# Nanobody variants against Subtercola 3-hydroxyacyl-CoA dehydrogenase

The target is 3-hydroxyacyl-CoA dehydrogenase from Subtercola, or possibly one domain of it.

Target sequence: MEPRVSEPHDTEPQGILESLTLSVLEVLAGVRDLDQMARWVSEDVYRHLMQRVVLSARARQVKGERFIRPTFTIGRTVHSEPAPGIIEGVVIVHGKARTRAVALRLERLESRWRASAINVL

Starting nanobody, numbered sequentially along the chain: EVQLVESGGGVVQPGGSLRLSCAASGFQFSISIMYWYRQAAGIERELIASIGALGSTAYVDSVKGRFTISRDNSENTMYLQMNSLRAEDTGLYYCAAMVFEYRGGRDYWGQGTLVTVSS

Computed backbone of the complex, before any changes:
């Protein structure tokens, strides 16, 4: 009788939440291709991020700024499972200029988690 | 329903050019990710180029610099411009799409268009 890892659910959701959060912030900063996230997000999230990417890229072009890889540090992640297959989480991220919170809702689809909502607060 | 219809294949000499088209219908083309695959005889289908909703492109090394993928969202059409064609480019070329659906992204395929490069 082999003991199973007692935290695969909590560890897995936290890792997914943090990975998606960093990816979203990198996409909005222009250093990650949005298409790398496409299979991990809902259509509504993808469409929203697409609009944000266009606006952010236009703003950087007007200012003549180059892509600069941002530095983000995960501060705290809290999450809960309000229903089977639903995770709601908030990831606190410390950047160079400020601290931000990213709220996410994940839905389980077969063997994968997919973000159905992402709000950068 | 999703439909992808390729056209533009044919017979061409080495060093020649062809332009493939993929006409899409039945989904929101502007937010899809589009792909070209090719399949040579006796080989599994391989991805050769992709283009995202914002126009970001990627290519396998064997076609980079010779092939250009593009899309026209107003015409719901993707293109593959193939220059400097070689005999090893001979094969069946498929259009494919990743389309967002309620249960997640789903891949769809066209029936393919044949490209033959021979002297």
């Amino acid at each position: 009788m082999e003991p199973r890892v007692s935290e695969p659910h909590d560890t897995e959701p936290q890792g997914i939440l943090e990975s998606l959060t960093l990816s979203v912030l990198e996409v909005l900063a222009g250093v990650r291709d949005l298409d790398q996230m496409a299979r991990w997000v809902s259509e509504d999230v993808y469409r929203h991020l697409m609009q944000r990417v266009v606006l952010s890229a236009r703003a950087r072009q007007v200012k003549g700024e180059r892509f600069i890889r941002p530095t983000f540090t995960i501060g705290r992640t809290v999450h809960s499972e309000p229903a089977p297959g639903i995770i709601e989480g908030v990831v606190i991220v410390h950047g160079k200029a400020r601290t931000r919170a990213v709220a996410l809702r994940l839905e389980r689809l077969e063997s994968r988690w997919r973000a159905s909502a992402i709000n950068v607060l | 329903e999703v439909q992808l219809v390729e056209s533009g294949g044919g017979v061409v000499q080495p060093g020649g050019s062809l332009r493939l088209s993929c006409a899409a219908s039945g989904f929101q083309f502007s937010i899809s990710i589009m792909y070209w695959y090719r399949q040579a005889a006796g080989i599994e289908r391989e991805l050769i180029a992709s283009i995202g909703a914002l126009g970001s492109t990627a290519y396998v090394d064997s076609v980079k610099g010779r092939f250009t993928i593009s899309r026209d969202n107003s015409e719901n059409t993707m293109y593959l411009q193939m220059n400097s064609l070689r005999a090893e480019d001979t094969g069946l070329y498929y259009c494919a799409a990743m389309v967002f659906e309620y249960r997640g992204g789903r891949d769809y395929w066209g029936q393919g268009t044949l490209v033959t490069v021979s002297s």

All structures and binding outcomes here are computed predictions, not experimental measurements.

## Ser30Ile + Ile31Lys

Both mutations lie in CDR1 of the starting design, which has no reliable pose from which to read contacts. Applied to this binder, Ser30Ile + Ile31Lys is predicted to be detrimental to binding the target. The candidate cannot be placed reliably either, so contacts offer no explanation. The starting design remains the running best.

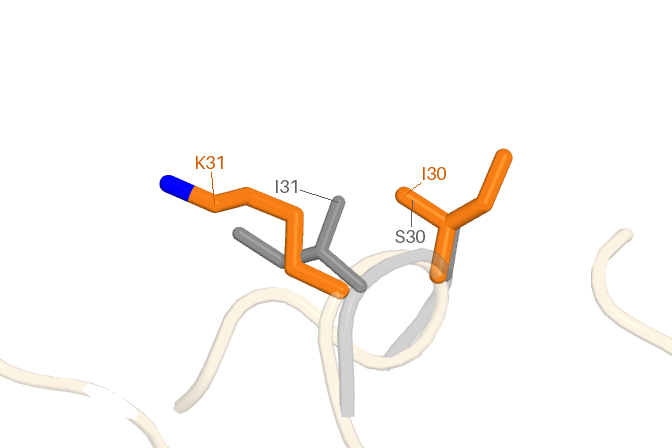
Ser30Ile + Ile31Lys with the old binder laid onto the new pose, old side chains in gray and new in orange; target residues, elsewhere blue, are too distant to draw. Dashes in these pictures mark polar contacts in a single prediction; the text follows the consensus of the predictions, so the two can differ.

## Ser56Arg

Ser56 sits in CDR2 and has no contacts that can be trusted. Predicted engagement of the target by the Ser56Arg variant intensifies. The binder now takes a defined pose, with Arg56 resting against target Asp33 and forming a salt bridge to it. The long, positive side chain probably supplies a charge pairing that serine cannot. This candidate becomes the running best.

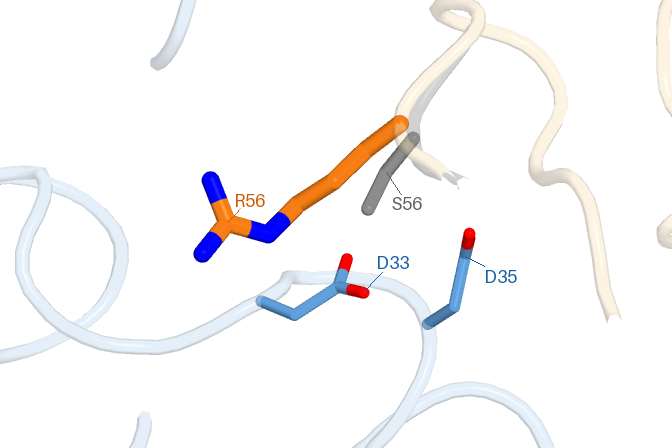
Ser56Arg with target Asp33 and Asp35.

## Ile31Arg

In the running best, CDR1 residue Ile31 lies against Tyr46, Arg47 and Met50 on a target helix. The Ile31Arg variant shows much poorer predicted binding. No dependable pose remains, plausibly because arginine replaces a compact hydrophobic contact with a positive charge beside target Arg47. Ile31 stays.

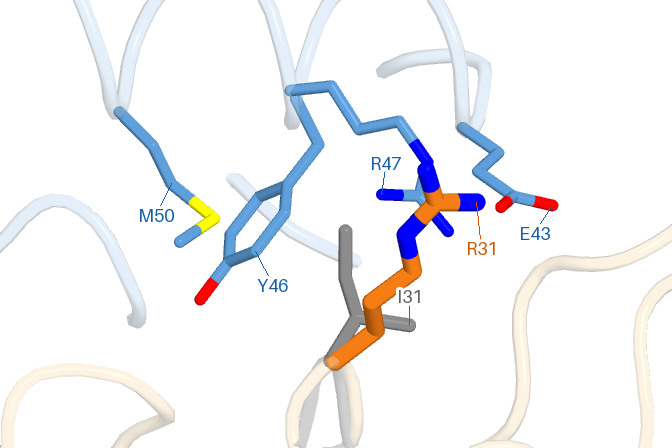
Ile31Arg laid onto the earlier pose, with target Glu43, Tyr46, Arg47 and Met50.

## Arg56His

Histidine replaces the CDR2 arginine that pairs with target Asp33. Applied to the running best, Arg56His is predicted to weaken binding. The binder's placement becomes uncertain. Histidine is shorter and mostly uncharged at neutral pH, so, like serine, it probably cannot maintain the salt bridge. Arg56 is kept.

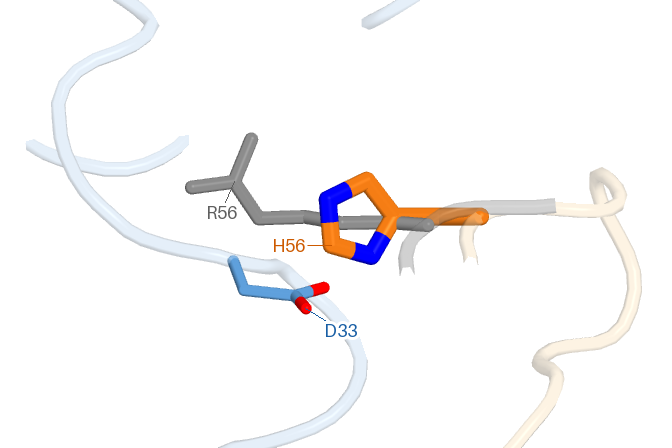
Arg56His with target Asp33.

## Phe100Val

Phe100 in CDR3 contacts target Ser42, Glu43 and Tyr46. Modelled engagement by the Phe100Val variant wanes sharply. There is no longer a clear pose, which suggests that the small, branched valine cannot cover the surface that the ring does. The mutation is dropped.

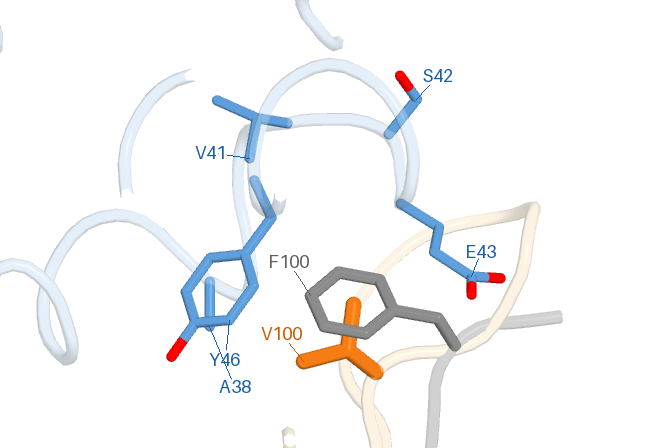
Phe100Val with target Ala38, Val41, Ser42, Glu43 and Tyr46.

## Ile31Tyr

This candidate puts an aromatic ring where binder Ile31 meets target Tyr46, Arg47 and Met50. The Ile31Tyr variant shows far poorer computed binding. Its pose is too uncertain to yield contacts. Tyrosine is uncharged but large like arginine, so bulk may be a problem for both. The running best is unchanged.

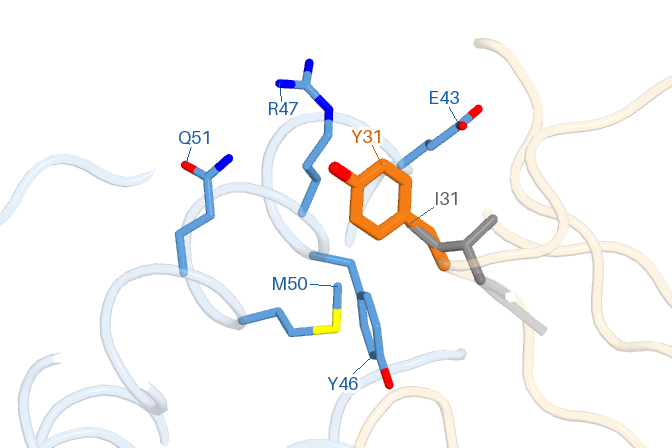
Ile31Tyr with target Glu43, Tyr46, Arg47, Met50 and Gln51.

## Arg56Tyr + Asp107Trp

Binder Arg56 forms a salt bridge with target Asp33, and Asp107 in CDR3 forms another with target Arg39. Together, the mutations are predicted to be highly detrimental to binding. The pose is unresolved. Neither aromatic residue can replace a charge pair, a likely cause, although their shares of the loss cannot be separated. Neither is kept.

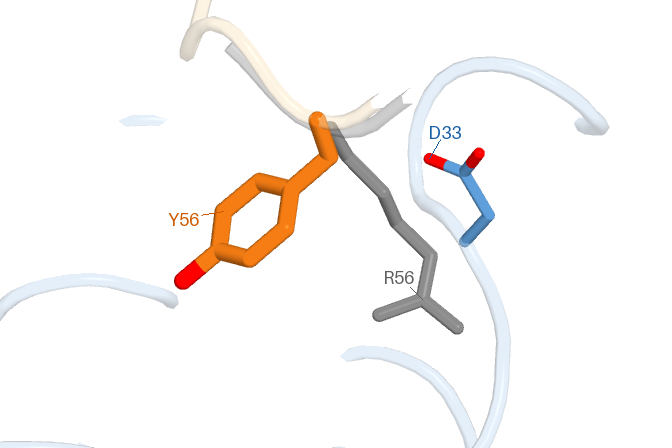
Arg56Tyr laid onto the earlier pose, with target Asp33.

## Tyr35Ile + Arg56Ser

Tyr35, at the end of CDR1, only grazes target Arg39, while binder Arg56 holds target Asp33. Predicted engagement by this double variant falls steeply, and it has no settled pose. Returning to serine presumably gives up the earlier gain at position 56. Tyr35Ile may add to the cost, but it is not tested alone. Both mutations are discarded.

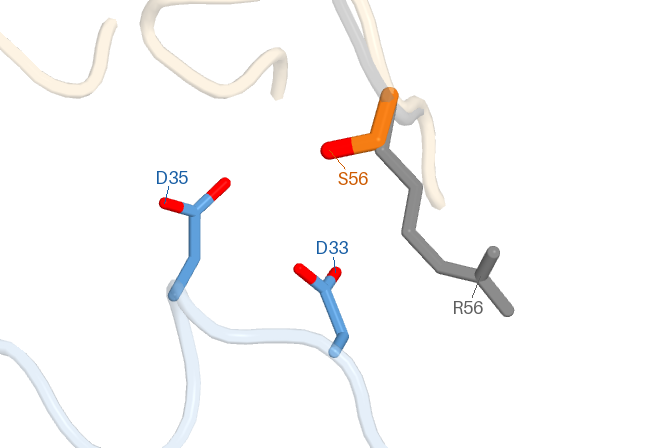
Arg56Ser laid onto the earlier pose, with target Asp33 and Asp35.

## Gly52Glu

Gly52 in CDR2 makes a glancing contact with target Asp35. The Gly52Glu variant shows much poorer binding in the prediction and cannot be placed with confidence. Glutamate probably crowds this spot, and it would bring negative charge near target Asp33 and Asp35. Glycine is retained.

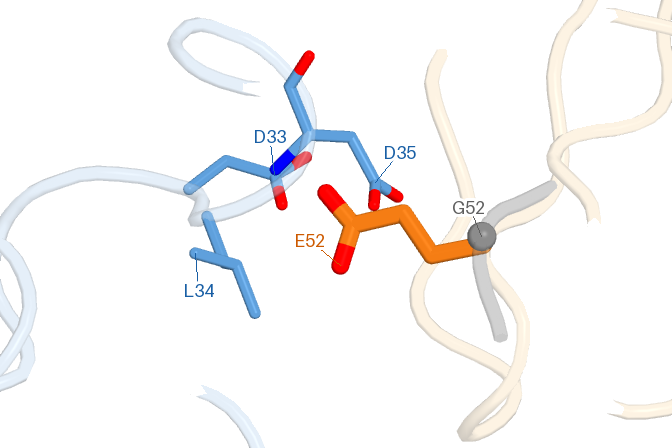
Gly52Glu laid onto the earlier pose, with target Asp33, Leu34 and Asp35.

## Arg56Ile + Asp107Ser

The binder's partners for target Asp33 and Arg39 change again, this time to smaller side chains. Applied to this binder, Arg56Ile + Asp107Ser is expected to harm binding severely. No reliable pose emerges. With bulky and small replacements faring alike, lost charge pairing is the simplest reading, though the role of Asp107 is not isolated. The running best stands.

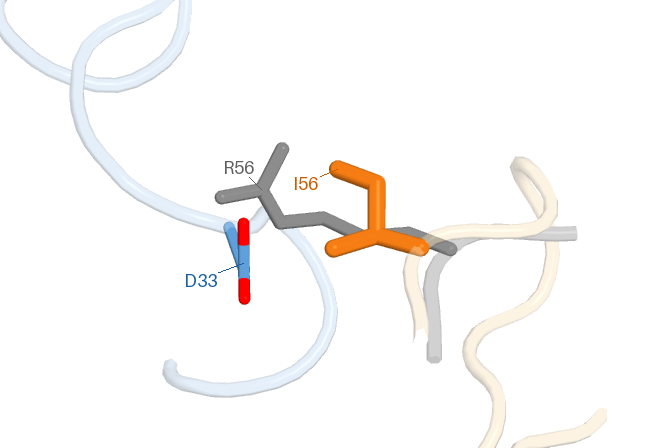
Arg56Ile with target Asp33.

## Phe100His

Histidine replaces the CDR3 ring that lies against target Ser42, Glu43 and Tyr46. Predicted engagement by the Phe100His variant persists about unchanged. His100 still touches target Glu43 and Tyr46, and meets Ala38 in place of Ser42. Set beside valine, this suggests that a flat ring matters more here than hydrophobicity alone. The running best keeps Phe100.

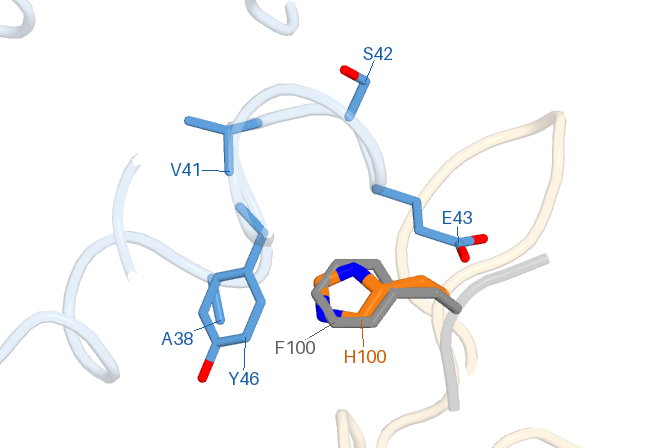
Phe100His with target Ala38, Val41, Ser42, Glu43 and Tyr46.

## Gln28Thr + Ala58Lys

Gln28 in CDR1 hydrogen-bonds to target Arg47, and Ala58 in CDR2 has no consistent target contact. The Gln28Thr + Ala58Lys variant shows better predicted binding. Thr28 only brushes target Arg47, while Lys58 forms salt bridges with target Glu2 and Asp33. Elsewhere, binder Phe100 gains contact with target Ala38, and binder Ile31 loses it with target Tyr46.

The added charge pairing may outweigh the lost hydrogen bond, but neither mutation can be credited alone. Both are carried into the new running best.

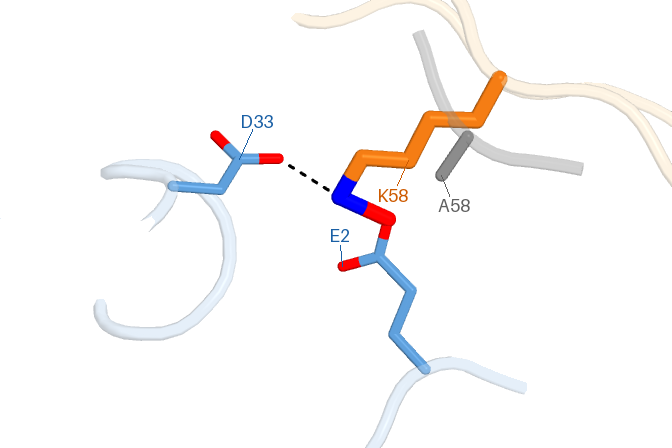
Ala58Lys with target Glu2 and Asp33.

## Met98Phe

Met98 in CDR3 sits against target Ala38 and Arg39. Applied to the running best, Met98Phe is predicted to be strongly beneficial for binding. Phe98 touches the same residues, so new partners do not explain the gain. A rigid ring may fit the alanine methyl group and the arginine side chain more snugly than flexible methionine does. This candidate becomes the running best.

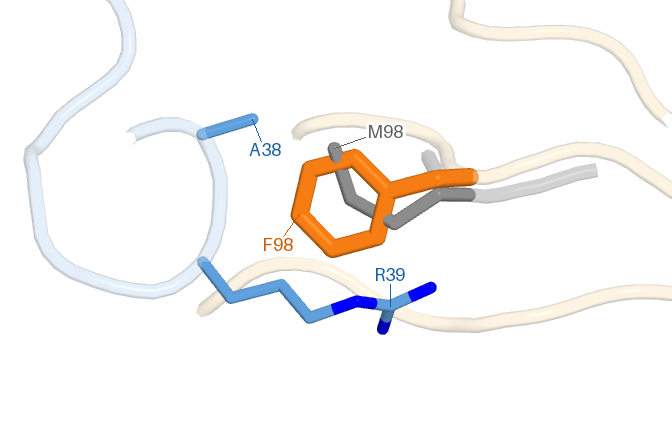
Met98Phe with target Ala38 and Arg39.

## Ala53Leu

Ala53 in CDR2 nestles against target Tyr46 and Met50. Computed engagement by the Ala53Leu variant wanes greatly. Leu53 keeps both contacts, but its binder neighbour Leu54 loses touch with target Val53. The larger side chain may prop the loop away from the helix. Ala53 stays.

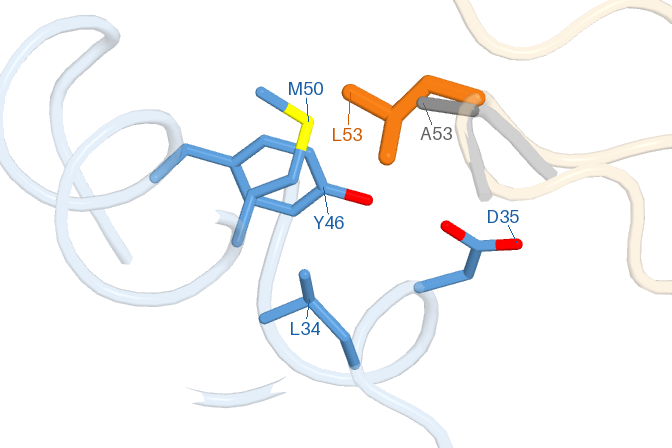
Ala53Leu with target Leu34, Asp35, Tyr46 and Met50.

## Phe98Tyr

This mutation adds a hydroxyl to the CDR3 ring that covers target Ala38 and Arg39. The Phe98Tyr variant shows essentially unchanged predicted binding. Tyr98 makes the same contacts, suggesting that the ring does the work and the hydroxyl adds little. Phe98 is retained.

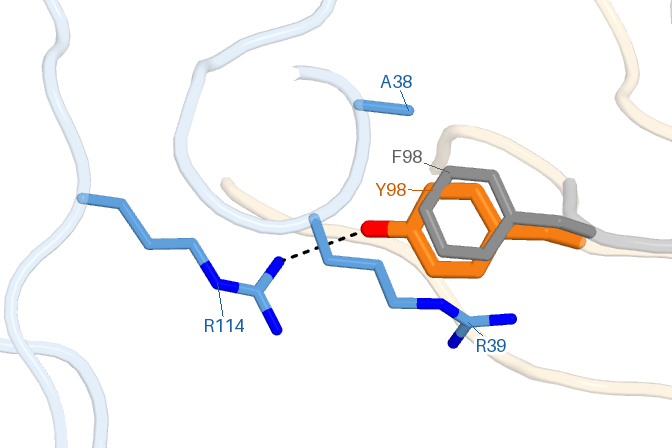
Phe98Tyr with target Ala38, Arg39 and Arg114.

## Ile31Tyr + Phe100Tyr

Binder Ile31 now contacts target Glu43 and Arg47, and binder Phe100 contacts target Ala38, Ser42, Glu43 and Tyr46. Applied together, the mutations are predicted to be detrimental to binding. Tyr31 lies against target Arg47 and Met50, while Tyr100 keeps the ring's contacts and adds a hydrogen bond to the backbone of target Ala38.

The earlier single mutation makes Ile31Tyr the likelier cause, but that was in a different background, and Phe100Tyr is untested alone. Neither is carried forward.

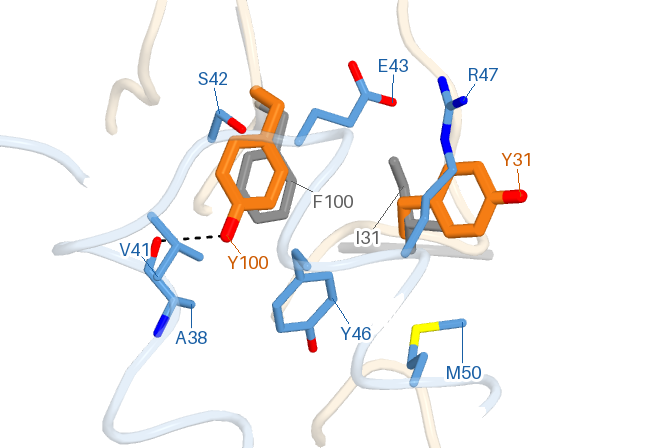
Ile31Tyr + Phe100Tyr with target Ala38, Ser42, Glu43, Tyr46, Arg47 and Met50.

## Gln28Thr + Ser56Arg + Ala58Lys + Met98Phe

The best design overall carries these four mutations. It has a confidently modelled interface and is predicted to bind far better than the starting design.

Final sequence: EVQLVESGGGVVQPGGSLRLSCAASGFTFSISIMYWYRQAAGIERELIASIGALGRTKYVDSVKGRFTISRDNSENTMYLQMNSLRAEDTGLYYCAAFVFEYRGGRDYWGQGTLVTVSS

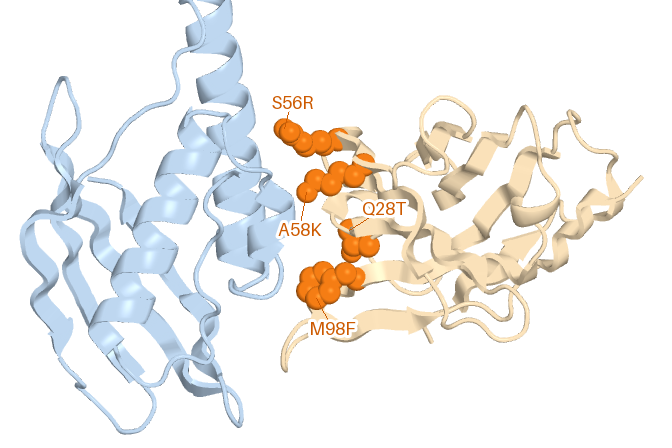
The whole final complex, with the target in pale blue, the binder in pale orange and the side chains that differ from the start as orange spheres.

## What the predictions favor

The predictions favor long, positive side chains near target Asp33. Binder Arg56 and Lys58 both form salt bridges to it in the final design, with the more direct evidence for Arg56. Binder Asp107 supplies the opposite charge for target Arg39, although it is only ever changed alongside position 56.

In CDR3, flat rings are preferred. Phenylalanine or tyrosine suits position 98, over target Ala38 and Arg39, and phenylalanine or histidine suits position 100, against target Glu43 and Tyr46.

Aliphatic binder residues complete the modelled interface: Ile31 on target Glu43 and Arg47, Ile33 on target Asp35, Ala53 on target Tyr46 and Met50, and Leu54 on target Met50, Val53 and Val54. No alternatives to Ile33 or Leu54 are tested.

The predictions disfavor removing the binder's charge at 56, shrinking the ring at 100 to valine, and placing arginine or tyrosine at 31. They also favor keeping positions 52 and 53 small, since Gly52Glu and Ala53Leu each carry a large predicted cost.